A lone cysteine at the end of a helix marked the site on the target, a bacterial HTH cro/C1-type domain-containing protein, where a 121-residue nanobody (VHH) was modelled to bind.

Target sequence: MVDFYEYSTPELVRLLGERFKEYRIRCNLTQKDVSEQSGIGLTTIHKFENGTAGNISLSTFIVLLKVVGQINEIDHVLPELPESPYQMRREDRKAQRVRHTK

Starting nanobody: QVQLVETGGGLVQPGGSLRLSCTASGFTSNAPFMHWVRQAPGKGLEWLSGINVFIGFTFYADSVKGRFTISRDNAKNTLYLQMNSLQPDDTAVYFCAKGWAAGRGPRFEYWGQGTQVTVSS

Every effect described here rests on how a predicted interface was rated, so structures and outcomes alike were computed, not measured. All mutations were in the nanobody, which is numbered sequentially rather than by an antibody scheme.

## Variant 1: positions 54 and 100

The first variant changed phenylalanine 54 to tyrosine in CDR2 and tryptophan 100 to leucine in CDR3. Phe54 had rested against target Lys66, Gly69 and Ile71, and Trp100 against target Arg26. The variant was predicted to bind far less strongly than the starting design. It could not be placed reliably on the target, so no contacts showed which mutation was responsible.

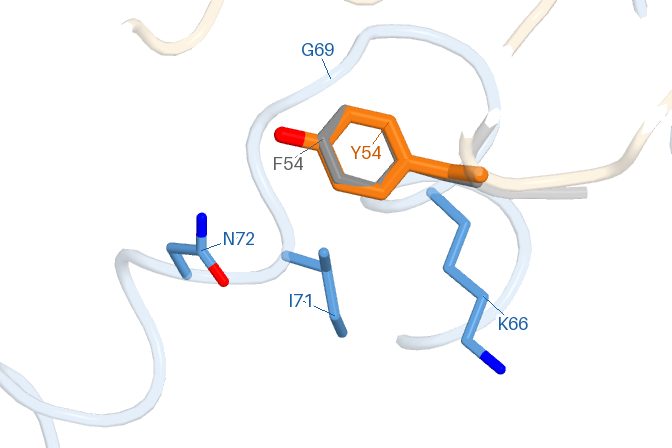
Phenylalanine 54 (gray) to tyrosine (orange), with target Lys66, Gly69, Ile71 and Asn72 in blue. Each close-up shows one of several predicted models, with close polar atoms joined by dashes; the discussion ignores those that don't recur across predictions.

## Variant 2: positions 30 and 54

Phenylalanine 54 to tyrosine was next paired with asparagine 30 to serine in CDR1, where Asn30 had hydrogen-bonded to target Asn72. With both in place, the binder was predicted to roughly match the running best, which remained the starting design. Tyr54 kept the phenylalanine's contacts, while Ser30 only grazed the target. The apparent tolerance of tyrosine pointed to Leu100 as the likelier problem in variant 1.

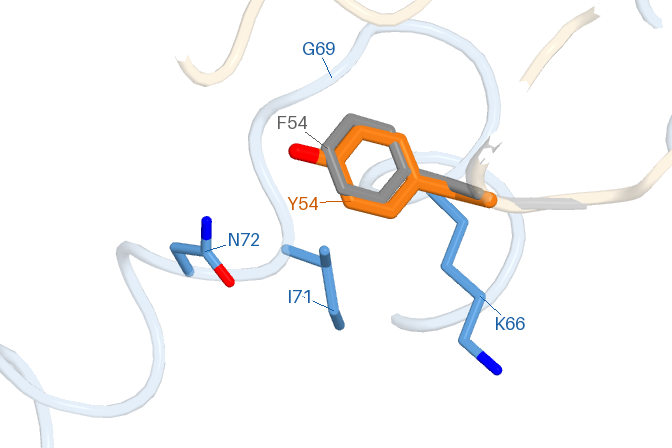
Phenylalanine 54 to tyrosine, beside target Lys66, Gly69, Ile71 and Asn72.

## Variant 3: positions 55 and 101

This variant changed isoleucine 55 to valine in CDR2 and alanine 101 to serine in CDR3. Ile55 had leaned on target Ser38, and Ala101 had scarcely reached target Cys27 and Asn28. Against the running best, it ranked higher for predicted binding, and both mutations were carried forward.

Val55 lay against target Lys66, and Ser101 hydrogen-bonded to target Asn28. Giving that loop asparagine a small polar partner plausibly helped, though the two mutations were not separated.

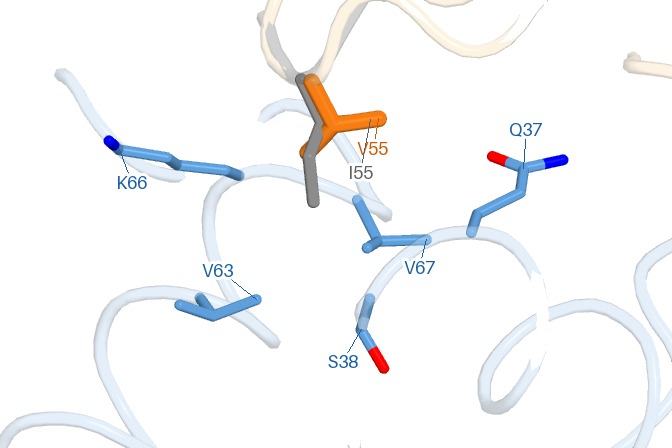
Isoleucine 55 to valine, with target Gln37, Ser38, Val63, Lys66 and Val67.

## Variant 4: positions 55 and 57

Valine 55 to leucine came with phenylalanine 57 to arginine, both in CDR2. Val55 had touched target Lys66, and Phe57 had covered target Glu36 and Gln37. The pair seemed to diminish predicted affinity sharply and was dropped.

Leu55 reached target Gln37, Lys66 and Val67, while Arg57 hydrogen-bonded to the backbone of target Glu36 and still touched Gln37. These contacts did not explain the loss, although a flexible, charged chain may have been a poor substitute for a flat ring.

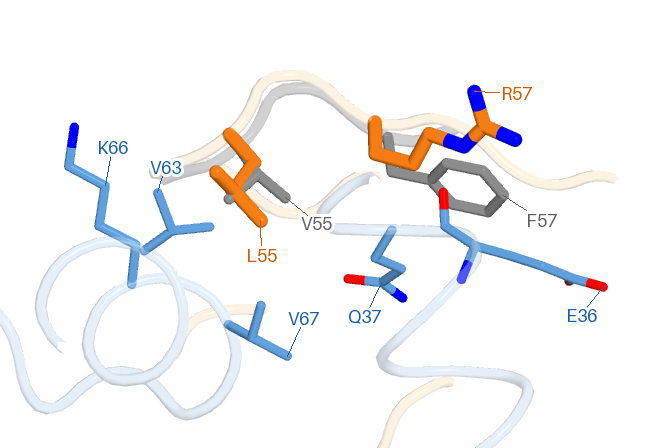
Valine 55 to leucine and phenylalanine 57 to arginine, near target Glu36, Gln37, Lys66 and Val67.

## Variant 5: positions 31 and 106

Alanine 31 to glutamate in CDR1 and proline 106 to leucine in CDR3 replaced residues with no lasting target contact. In the predictions, the pair appeared to boost binding, and this variant became the running best. Neither new residue steadily touched the target, so contacts offered no explanation. Altered loop shape or overall charge may have contributed.

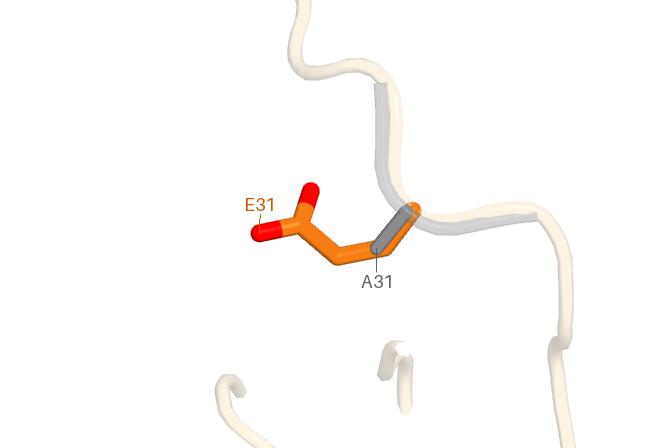
Alanine 31 to glutamate, with no target residue close enough to draw.

## Variant 6: positions 52 and 55

Asparagine 52 to glutamine was combined with valine 55 to serine in CDR2. Asn52 had hydrogen-bonded to target Gln37 and the backbone of target Val67, and Val55 in the running best touched target Gln37 and Lys66. The variant was expected to bind far less strongly and was discarded. No dependable binding arrangement emerged. The longer amide may have failed to bridge the two target helices, or serine may have given up useful nonpolar contact.

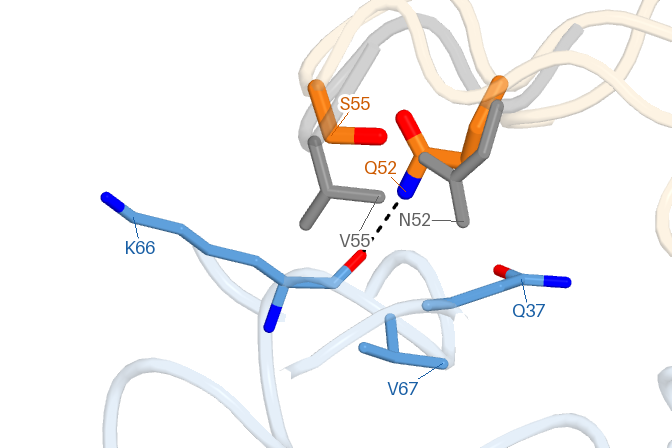
Asparagine 52 to glutamine and valine 55 to serine, with target Gln37, Lys66 and Val67.

## Variant 7: positions 55 and 101

Valine 55 to isoleucine and serine 101 to alanine restored two starting residues. Val55 had contacted target Gln37 and Lys66, and Ser101 had bonded to target Asn28. With these in place, the binder appeared to fall far short of the running best in modelled binding. Ile55 sat against target Lys66 and Val67, while Ala101 lacked a hydroxyl for the hydrogen bond. This agreed with variant 3, again without separating the positions.

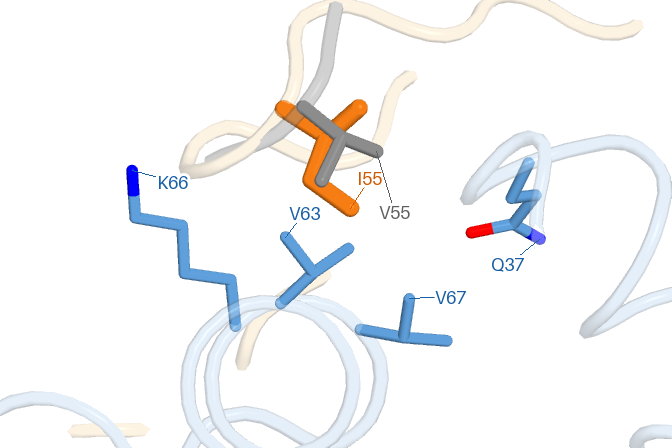
Valine 55 to isoleucine, among target Gln37, Val63, Lys66 and Val67.

## Variant 8: positions 32 and 102

The mutations were proline 32 to asparagine in CDR1 and alanine 102 to valine in CDR3. Pro32 had sat on target Gly69, while Ala102 had made a backbone-to-backbone hydrogen bond with target Cys27 and touched target Leu29. Compared with the running best, the variant ranked far lower for predicted binding. Its position on the target was uncertain. Losing proline's rigidity or crowding the close backbone pairing with a branched side chain could each have been responsible.

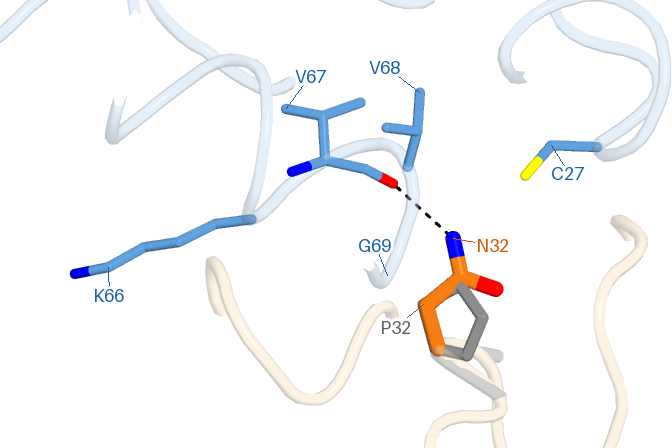
Proline 32 to asparagine, near target Cys27, Val67, Val68 and Gly69.

## Variant 9: positions 101 and 107

Serine 101 to glycine accompanied arginine 107 to aspartate in CDR3. Ser101 had bonded to target Asn28, whereas Arg107 had no persistent target partner. Together they seemed to reduce computed affinity greatly, and the variant was set aside. Gly101 merely brushed target Cys27 and Asn28, and Asp107 made no steady contact. The missing hydrogen bond and a looser loop were plausible causes, though the charge reversal could not be excluded.

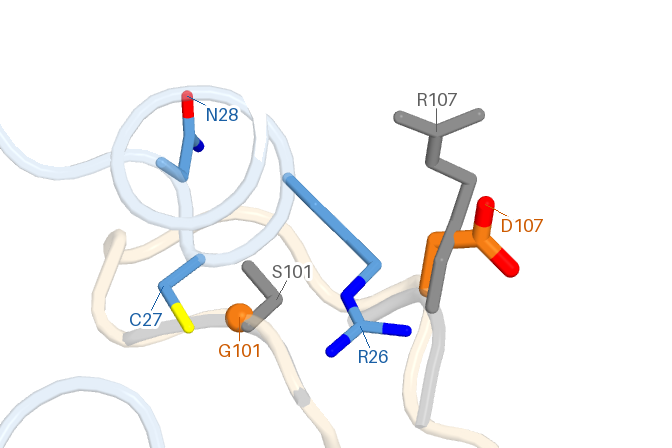
Serine 101 to glycine and arginine 107 to aspartate, with target Arg26, Cys27 and Asn28.

## Variant 10: positions 54 and 101

Phenylalanine 54 to methionine replaced the ring on target Lys66, Gly69 and Ile71, and serine 101 to valine replaced the partner of target Asn28. As modelled, the pair appeared to compromise binding severely. No trustworthy complex was obtained. Methionine lacks a flat face and valine a hydroxyl, so either could have cost an interaction.

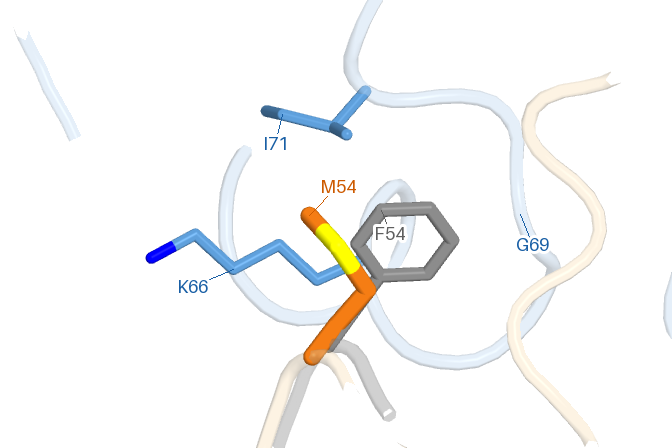
Phenylalanine 54 to methionine, laid onto the earlier design's pose beside target Lys66, Gly69 and Ile71.

## Variant 11: positions 57 and 102

Phenylalanine 57 to valine was tried with alanine 102 to proline. Phe57 had lain across target Glu36 and Gln37, and Ala102 had met target Leu29 and the Cys27 backbone. The variant was predicted to bind much more weakly than the running best. Its placement was too doubtful to read contacts from. Proline has no backbone amide hydrogen to donate, which may have broken the pairing, and valine offers less surface than phenylalanine.

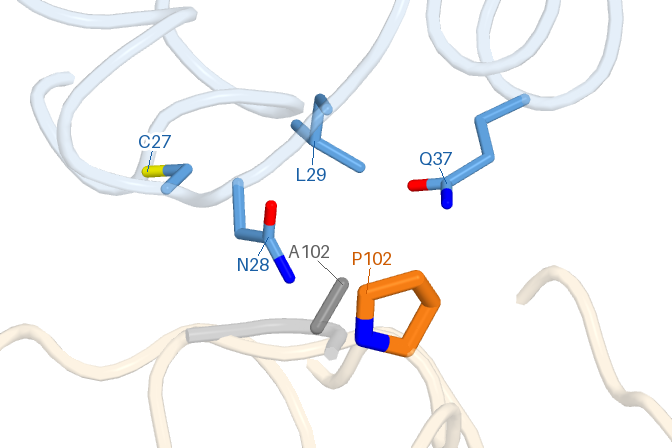
Alanine 102 to proline, with target Cys27, Asn28, Leu29 and Gln37.

## Variant 12: positions 100 and 103

This variant changed tryptophan 100 to histidine and glycine 103 to threonine in CDR3. In the running best, Trp100 spanned target Arg26 and Gly69, and Gly103 skimmed target Cys27 and Asn28. With both mutations, the binder appeared to underperform the running best in predicted binding.

His100 touched and hydrogen-bonded to target Arg26 but lost Gly69, Thr103 met target Asn28, and nanobody Asn30 gained a bond to target Glu73. The added polar contacts perhaps could not replace tryptophan's broad ring.

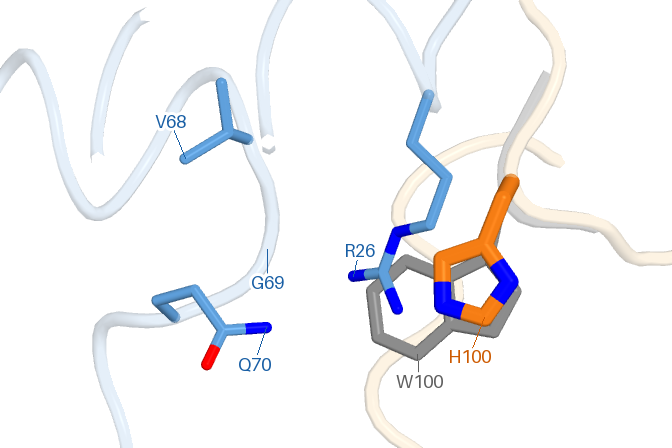
Tryptophan 100 to histidine, beside target Arg26, Val68, Gly69 and Gln70.

## Variant 13: positions 52 and 54

Asparagine 52 to tryptophan came with phenylalanine 54 to threonine. Asn52 had bridged target Gln37 and Val67, and Phe54 had covered target Lys66, Gly69 and Ile71. The variant ranked far below the running best for computed binding. It found no convincing position on the target, possibly because a bulky ring replaced a compact hydrogen-bonding group while the nearby aromatic contact disappeared.

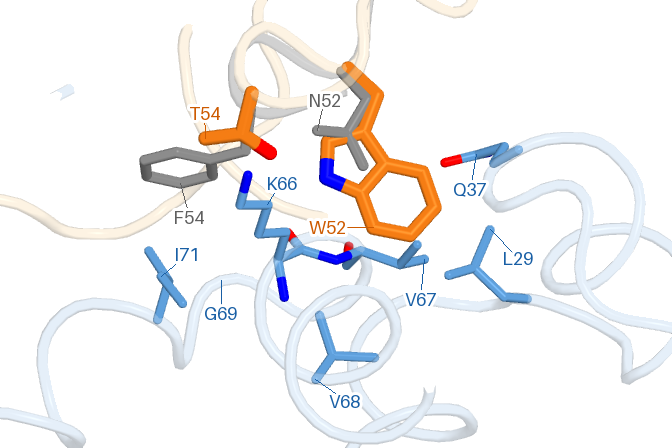
Asparagine 52 to tryptophan and phenylalanine 54 to threonine, laid onto the earlier design's pose near target Gln37, Lys66, Val67, Gly69 and Ile71.

## Variant 14: positions 30 and 100

Asparagine 30 to serine was paired with tryptophan 100 to glutamine. Asn30 had bonded to target Asn72, and Trp100 had touched target Arg26 and Gly69. The pair seemed to diminish predicted affinity and was not kept. Ser30 only grazed target Gly69, and Gln100 lay against target Arg26 and Cys27. Since Ser30 had been tolerated in variant 2, losing tryptophan was the likelier cause.

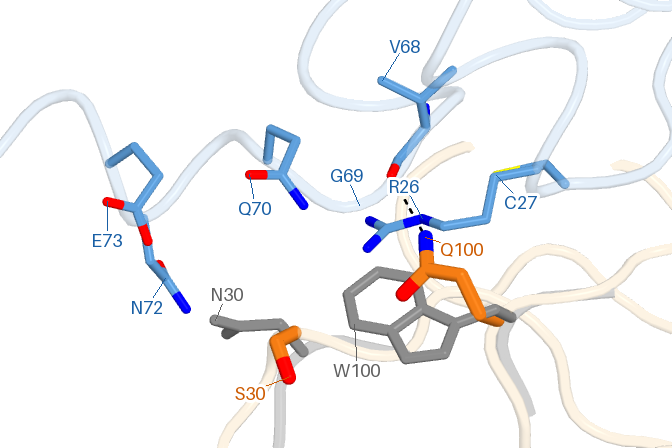
Tryptophan 100 to glutamine and asparagine 30 to serine, with target Arg26, Cys27, Gly69 and Asn72.

## Variant 15: positions 54 and 107

Phenylalanine 54 to tyrosine was combined with arginine 107 to aspartate. Phe54 had rested on target Lys66, Gly69 and Ile71, while Arg107 had no steady contact. In the predictions, the pair appeared to improve binding, and both mutations entered the running best.

Tyr54 retained the ring's contacts, and Asp107 lightly touched target Asn28, which did not clearly explain the gain. Removing a positive charge may have suited a site containing arginine and lysine, but neither mutation was tested alone. The result made Gly101 the stronger suspect in variant 9.

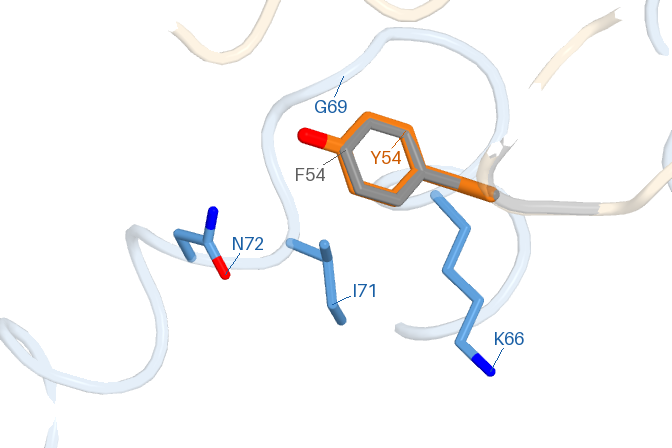
Phenylalanine 54 to tyrosine, near target Lys66, Gly69, Ile71 and Asn72.

## Variant 16: positions 33 and 100

The mutations were phenylalanine 33 to tryptophan in CDR1 and tryptophan 100 to phenylalanine. Phe33 had nestled against target Cys27, Leu29 and Gln37, and Trp100 against target Arg26 and Gly69. The variant was expected to bind far less strongly than the running best. Trp33 kept only target Gln37, and Phe100 only target Arg26, suggesting that ring size and shape mattered as well as aromatic character.

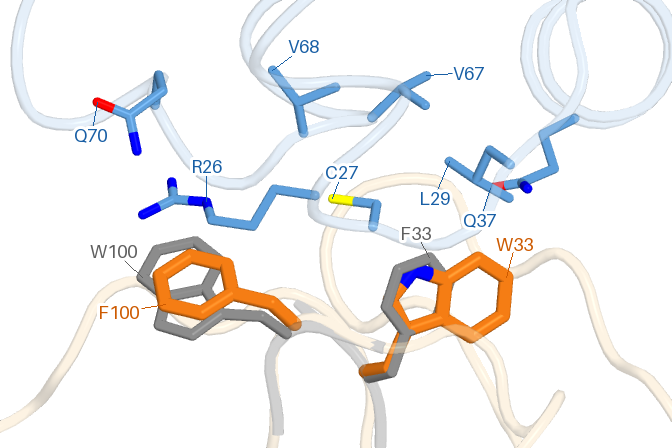
Tryptophan 100 to phenylalanine and phenylalanine 33 to tryptophan, with target Arg26, Cys27, Leu29 and Gln37.

## The final design and what the predictions favored

Variant 15 was the overall best, with a confidently modelled interface and far better predicted binding than the start. It carried six new residues: Glu31, Tyr54, Val55, Ser101, Leu106 and Asp107.

Final nanobody: QVQLVETGGGLVQPGGSLRLSCTASGFTSNEPFMHWVRQAPGKGLEWLSGINVYVGFTFYADSVKGRFTISRDNAKNTLYLQMNSLQPDDTAVYFCAKGWSAGRGLDFEYWGQGTQVTVSS

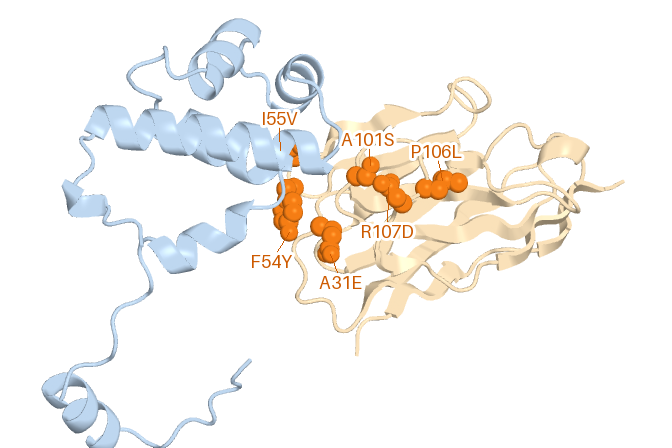
The final complex, with the target pale blue, the nanobody pale orange and side chains that differ from the start as orange spheres.

The predictions favored aromatic rings around a few compact hydrogen-bonding residues. The nanobody's rings were Phe33 on target Cys27, Leu29 and Gln37; tyrosine or phenylalanine at 54 on target Lys66, Gly69 and Ile71; Phe57 on target Glu36 and Gln37; and Trp100 on target Arg26 and Gly69. Among the compact residues, Asn52 bridged target Gln37 and Val67, Ser101 bonded to target Asn28, and Ala102 paired with the target Cys27 backbone. Nanobody Pro32 and Val55 added small nonpolar contacts, while Asn30 seemed more replaceable. Positions 31, 106 and 107 featured in gains despite little or no contact.

The predictions disfavored variants that shrank or removed the rings, enlarged nanobody positions 33, 52 or 102, or lost the hydroxyl at 101, and extra contacts alone did not ensure a gain. Because mutations always came in pairs, each single-position preference remains an inference.